Reading a nanobody's interface with a DUF4440 protein

The surface this nanobody covers combines a helical stretch bearing acidic and hydrophobic side chains with neighbouring strands and loops. It belongs to a DUF4440 domain-containing protein from Ensifer, and the sequence may represent just one domain. All structures and outcomes here are computed rather than measured, so the binding effects may be mistaken.

Target sequence: MPRMRPIPAIGQARGVSSPGARDVSAVLALVARVEETQWLRDVDGFVSLLAPQAVWTTAFGRQIVGAPAIHAFTAAVLPNLFRDFQALYDVERITFLHADVVAVNVRQIPVDAEGNRRPGEDEGRPLYILRRHDGAWRIVVAQNTTHQNEKIAAQQRAVDEATSGETQAHE

Starting nanobody: QVQLQESGGGLVQAGGSLRLSCAASGSISSNYIMGWYRQAPGKQRELVAVIGNDKTRYADSVKGRFTISRDNAKNTVYLQMDSLRPEDTAVYYCNAYETGDPYGMYWGQGTQVTVSS

Numbering runs sequentially along each chain, not by an antibody scheme. Substitutions are always in the binder, and each mutant is made from and compared with the current lead, initially the starting nanobody.

Assuming a mutant with R to K at position 57 and Y to M at position 106 were built, would it beat the current lead?

Result: Probably not; it is predicted to fall far short, with no reliable placement on the target. In the lead, R57 in CDR2 hydrogen-bonds to the backbones of target W39 and R83, while Y106 in CDR3 rests against target P2. Lysine keeps the charge but may not reproduce arginine's branched hydrogen bonding.

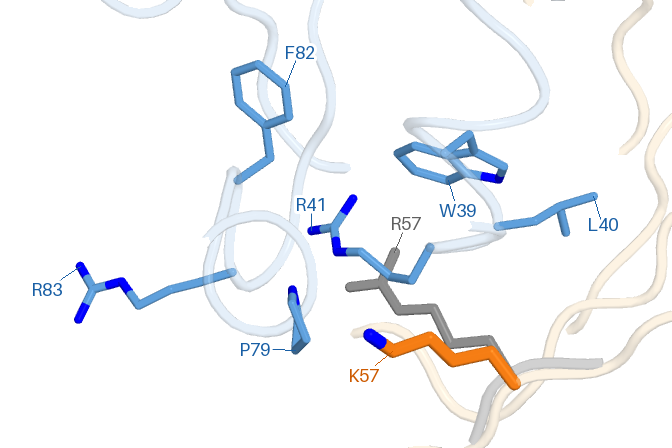
R to K at position 57 near target W39, R41 and R83, with the old side chain gray, the new one orange and target residues blue. Dashes in these pictures mark polar contacts in a single prediction; only those that persist from model to model count as bonds in the text.

How does a mutant with R to A at position 57, Y to E at position 103 and Y to W at position 106 fare?

Result: It fares far worse in the prediction, and its binding geometry is uncertain. Alanine cannot make R57's side-chain hydrogen bonds, a plausible cost. However, the aromatic ring at 103 in CDR3, which grazes target P2, R3 and M4, disappears too.

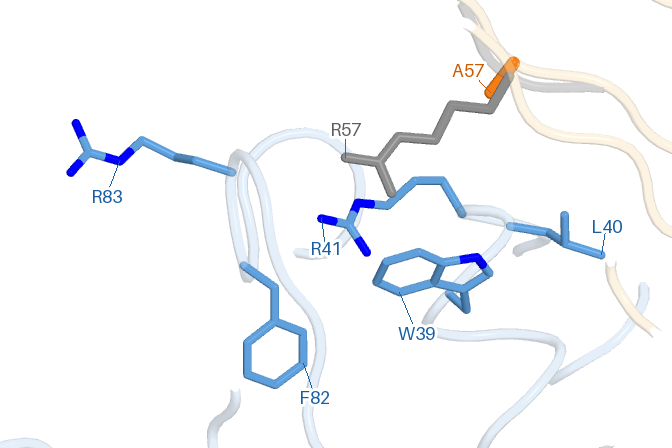
R to A at position 57 near target W39, R41 and R83.

Do V to F at position 50, E to Q at position 98 and Y to M at position 106 hurt or help binding?

Result: They are predicted to hurt greatly, leaving no dependable docked model. V50 in CDR2 nestles against target W39, where phenylalanine may be too large. E98 in CDR3 has no consistent target contact, and the substitution at 106 again complicates the blame.

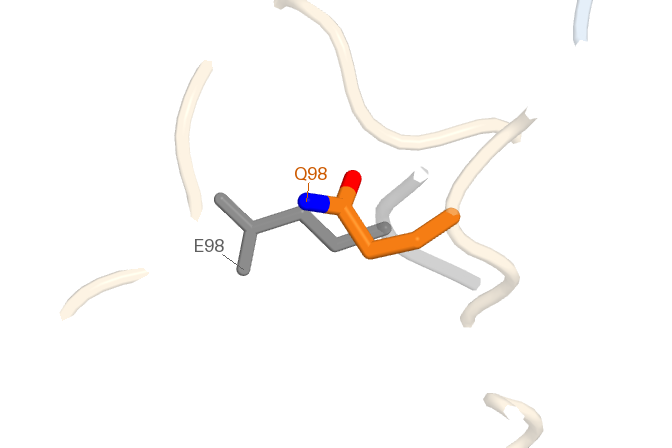
E to Q at position 98, with no target residue close enough to draw.

If built, would a mutant with G to A at position 52 and Y to R at position 97 outdo the current lead?

Result: Probably not; predicted binding is weaker and the placement unclear. Y97 in CDR3 hydrogen-bonds to target E35 and Q86 and lies against L88. Arginine might pair with E35, but could fit the leucine less well than a ring does. Alanine also adds bulk in CDR2, where G52 skims target E36 and L40.

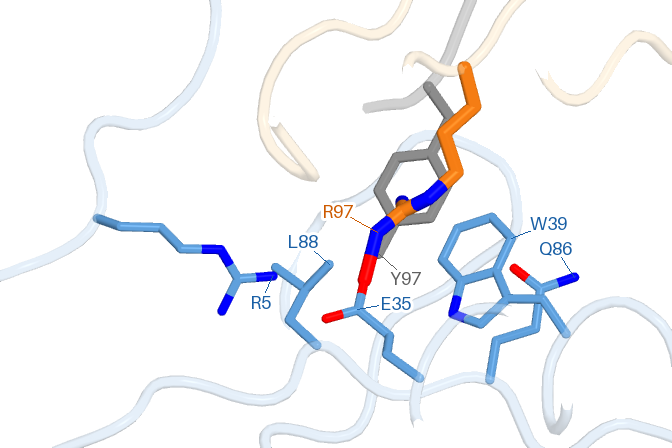
Y to R at position 97 near target E35, Q86 and L88.

How does the binder fare with I to W at position 51, Y to L at position 97 and T to Y at position 99?

Result: Far worse, by prediction, with no trustworthy orientation. Leucine lacks Y97's hydrogen-bonding hydroxyl. T99 in CDR3 hydrogen-bonds to the backbone of target A32 and presses against E35 and E36, where tyrosine may crowd the helix. Tryptophan also greatly enlarges a CDR2 residue that only brushes target L40.

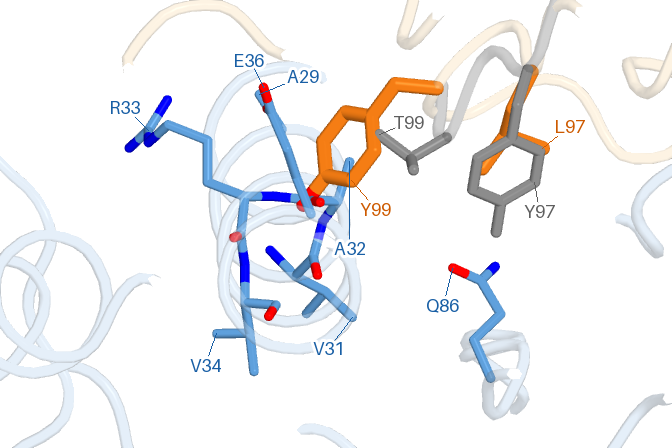
T to Y at position 99 and Y to L at position 97 near target A32, E36 and Q86.

Is binding hurt or helped by I to K at position 33, Y to D at position 97 and Y to M at position 106?

Result: It is predicted to suffer badly, and the complex cannot be modelled with confidence. I33 in CDR1 sits against target E36, W39 and L40, a partly oily patch that may not welcome lysine's charge. Aspartate at 97 would bring a negative charge toward target E35.

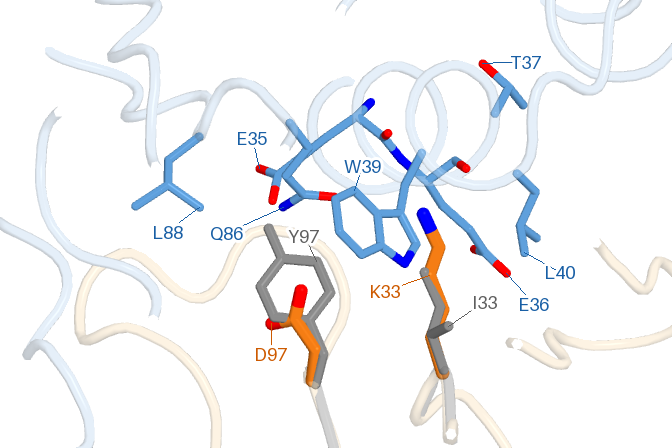
I to K at position 33 and Y to D at position 97 near target E35, W39 and L40.

Would a mutant carrying I to M at position 33 and T to Y at position 99 bind better than the current lead?

Result: Probably not; it is expected to trail far behind, with no settled position on the target. Methionine preserves the hydrophobic character facing target W39 and L40. That makes the bulky tyrosine beside the helix the likelier culprit, though neither substitution is tested alone.

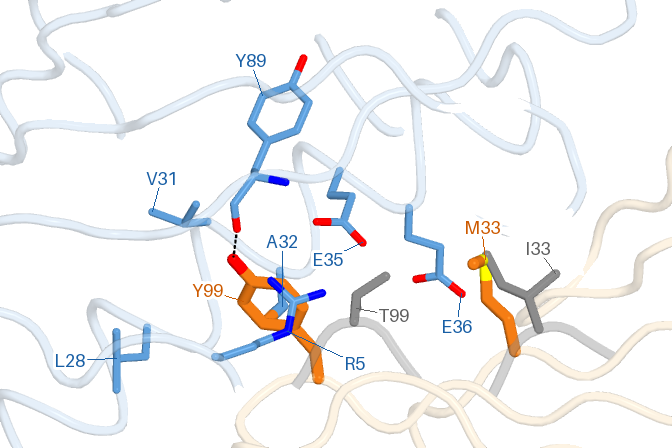
T to Y at position 99 and I to M at position 33 near target A32, E35 and E36.

How does a mutant with I to M at position 33, T to P at position 99 and G to D at position 104 compare?

Result: It fares far better in the prediction and becomes the current lead, carrying all three substitutions forward. M33 keeps isoleucine's contacts with target E36, W39 and L40. P99 gives up the hydrogen bond to target A32 but fits against A32, E35 and E36. D104 in CDR3, like glycine before it, only skims target P2 and R3. These contacts do not explain the gain; proline may stiffen the loop usefully, but the credit cannot be divided.

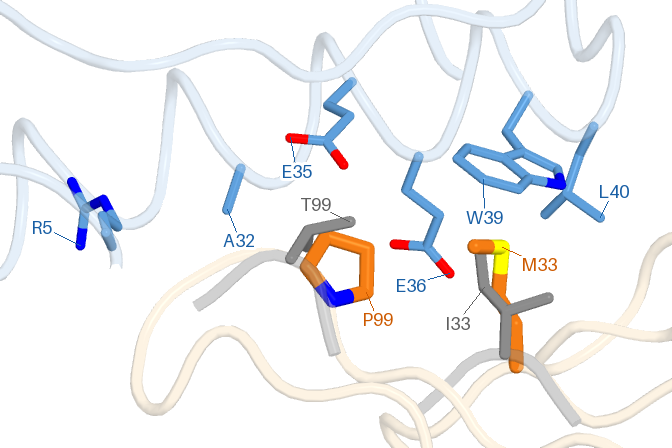
T to P at position 99 and I to M at position 33 near target E35, E36, W39 and L40.

Do G to Y at position 52, T to D at position 56 and M to Y at position 105 help or hurt?

Result: They hurt predicted binding severely, and no credible arrangement emerges. G52 and T56 in CDR2 lightly touch target L40, so a large ring and a new charge arrive near a hydrophobic residue. M105 in CDR3 lies against target W39 and G115, where tyrosine may fit less readily than flexible methionine.

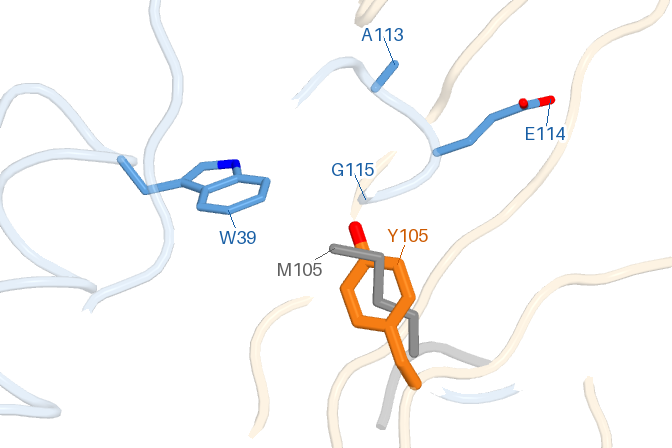
M to Y at position 105 near target W39, E114 and G115.

Assuming D to S at position 101 and P to S at position 102 were introduced, would the mutant beat the current lead?

Result: Most likely, yes; predicted binding improves, and both CDR3 serines enter the current lead. S101 grazes target M4 and R5, where aspartate grazed only R5. S102 rests on target M4, whereas proline had no lasting contact. Binder Y103 gains a backbone-to-backbone hydrogen bond with target R3, and M105 reaches target E114, although P99 loses contact with A32. The serines may let the loop settle along the target's N-terminal segment.

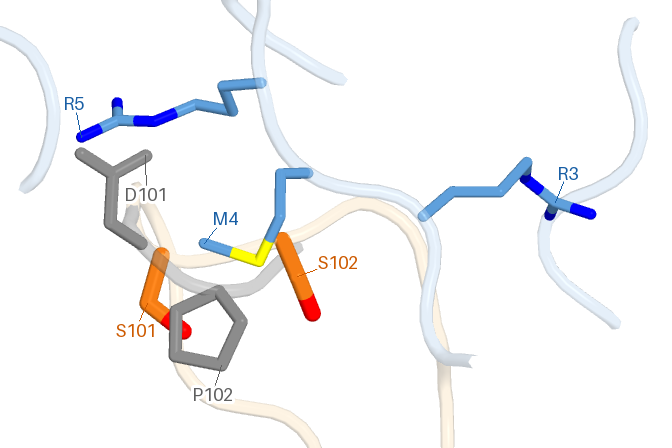
P to S at position 102 and D to S at position 101 near target R3, M4 and R5.

How does the binder do with Y to R at position 103 and M to Q at position 105?

Result: Much worse, according to the prediction. Y103 lies against target R3, M4, R5, L88 and D90 and hydrogen-bonds to D90. Arginine forms a salt bridge with D90, but loses the contacts with R3 and M4 and sits near the like-charged R5. Q105 loses methionine's packing on target W39 and merely brushes A113, E114 and G115. Binder P99 also slips off target E35. Even with another new salt bridge, from binder K55 to target D42, charge pairing apparently cannot repay the lost fit.

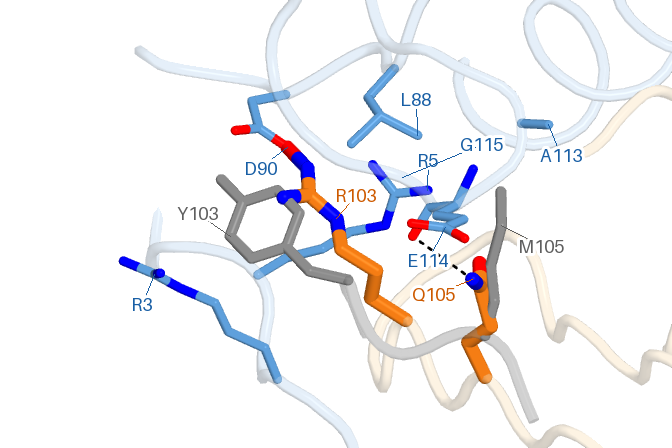
Y to R at position 103 and M to Q at position 105 near target R5, D90 and E114.

Do S to G at position 101, S to I at position 102 and D to M at position 104 hurt or help binding?

Result: They are predicted to hurt a great deal, leaving the placement unresolved. In the current lead, D104 touches target P2 and hydrogen-bonds to the backbone of R3, a role methionine's side chain fills poorly. Glycine may loosen the loop, and isoleucine may crowd target M4.

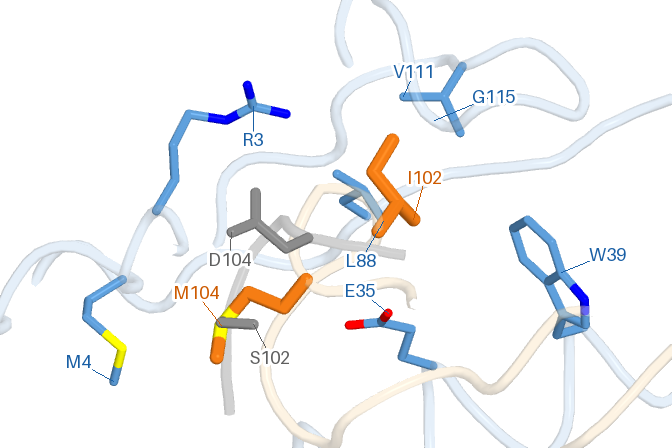
S to I at position 102 and D to M at position 104 near target R3 and M4.

Would a mutant with Y to D at position 97, G to A at position 100 and S to Y at position 101 surpass the current lead?

Result: Probably not; it is predicted to lag far behind, without a reliable bound structure. Aspartate removes Y97's ring from target L88 and may repel E35. The backbone of G100 in CDR3 hydrogen-bonds to target R5, and alanine or the neighbouring tyrosine could disturb that geometry.

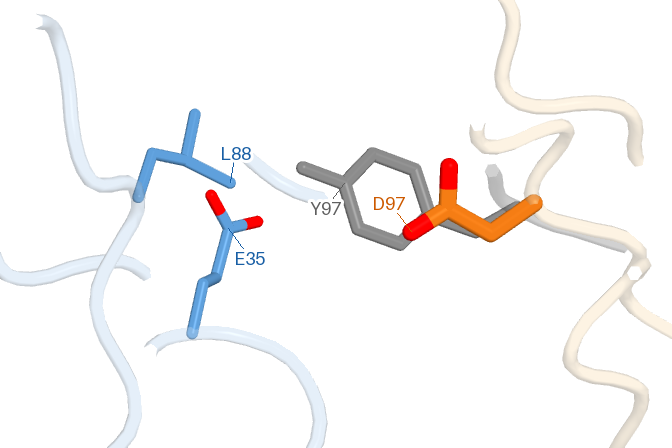
Y to D at position 97 near target E35 and L88.

How does a mutant with P to L at position 99 and Y to K at position 106 fare?

Result: It fares worse in the prediction. L99 retains proline's contact with target E36 but loses E35, and binder Y103 comes away from target M4. Neither tyrosine nor lysine at 106 holds a stable target contact, so a change in loop shape from position 99 is a plausible, unproven cause.

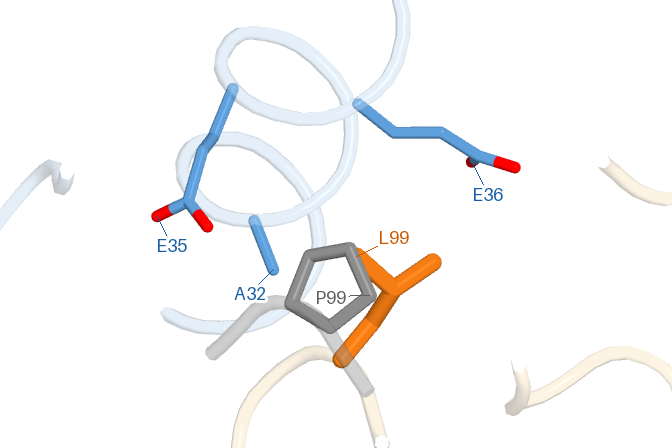
P to L at position 99 near target A32, E35 and E36.

Is binding helped or hurt by K to I at position 55 and Y to V at position 103?

Result: It is predicted to be hurt badly, with no convincing docking. Valine lacks both tyrosine's reach across target R3, M4, R5 and L88 and its hydroxyl for D90. Isoleucine also removes a positive CDR2 side chain from beside target D42.

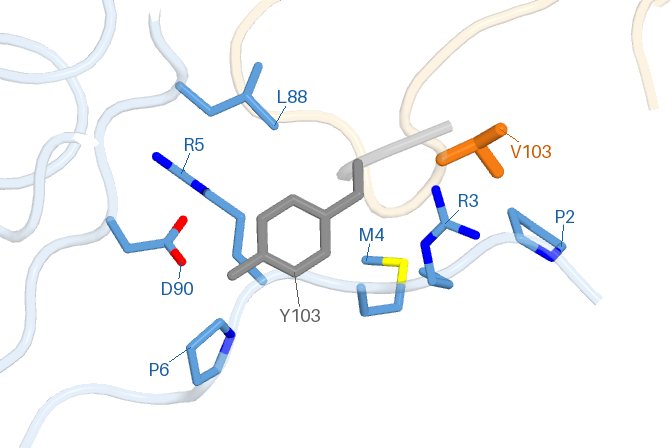
Y to V at position 103 near target R3, M4, R5, L88 and D90.

If built, would a mutant with I to V at position 51, R to M at position 57 and D to L at position 104 beat the current lead?

Result: Probably not; it is expected to fall far short. V51 brushes target L40 just as isoleucine does. M57 keeps the packing on target L40 and R41 and removes the like-charge encounter with R41, but loses the hydrogen bonds to the W39 and R83 backbones. L104 still touches target P2 but loses the bond to R3, and binder M105 leaves target E114. Packing alone seems a poor replacement for these polar contacts.

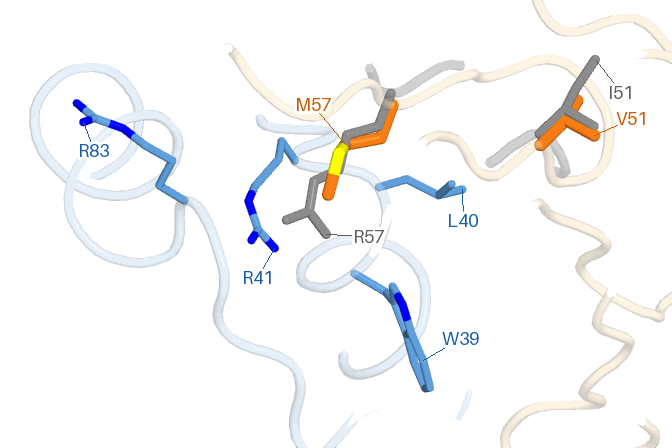
R to M at position 57 and I to V at position 51 near target W39, L40, R41 and R83.

The best design overall carries M33, P99, S101, S102 and D104. It is predicted to bind far better than the starting nanobody, with moderate confidence in the modelled interface.

Final nanobody: QVQLQESGGGLVQAGGSLRLSCAASGSISSNYMMGWYRQAPGKQRELVAVIGNDKTRYADSVKGRFTISRDNAKNTVYLQMDSLRPEDTAVYYCNAYEPGSSYDMYWGQGTQVTVSS

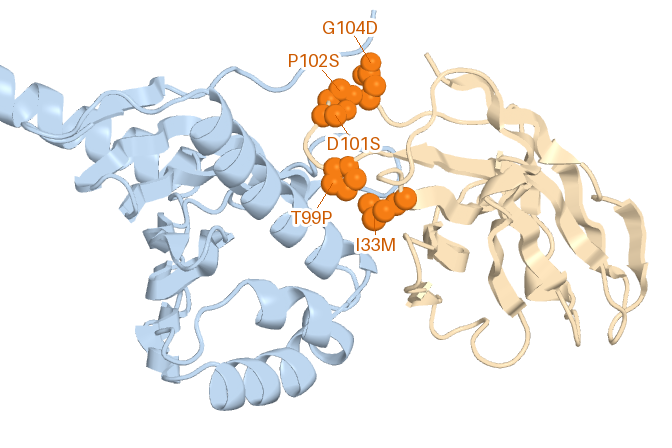
The whole final complex, with the target pale blue, the binder pale orange and side chains that differ from the start as orange spheres.

What does this target want? The predictions favor hydrophobic side chains of moderate size around target W39 and L40, supplied by binder M33, V50 and M105. They favor arginine at 57 for backbone hydrogen bonds, tyrosine at 97 against target E35 and L88, and compact proline at 99 beside the helix. Along the target's N-terminal segment, they favor small residues at binder positions 100 to 102, tyrosine at 103 reaching target D90, and aspartate at 104 bonding to R3. Framework salt bridges, from binder R45 to target E114 and binder D60 to target R83, complete the modelled interface.

The predictions discourage bulk at 50, 52 and 99, charge at 33 and 97, and trading hydrogen bonds or aromatic packing for hydrophobicity or a salt bridge alone. Because every mutant combines substitutions, each of these preferences remains an inference.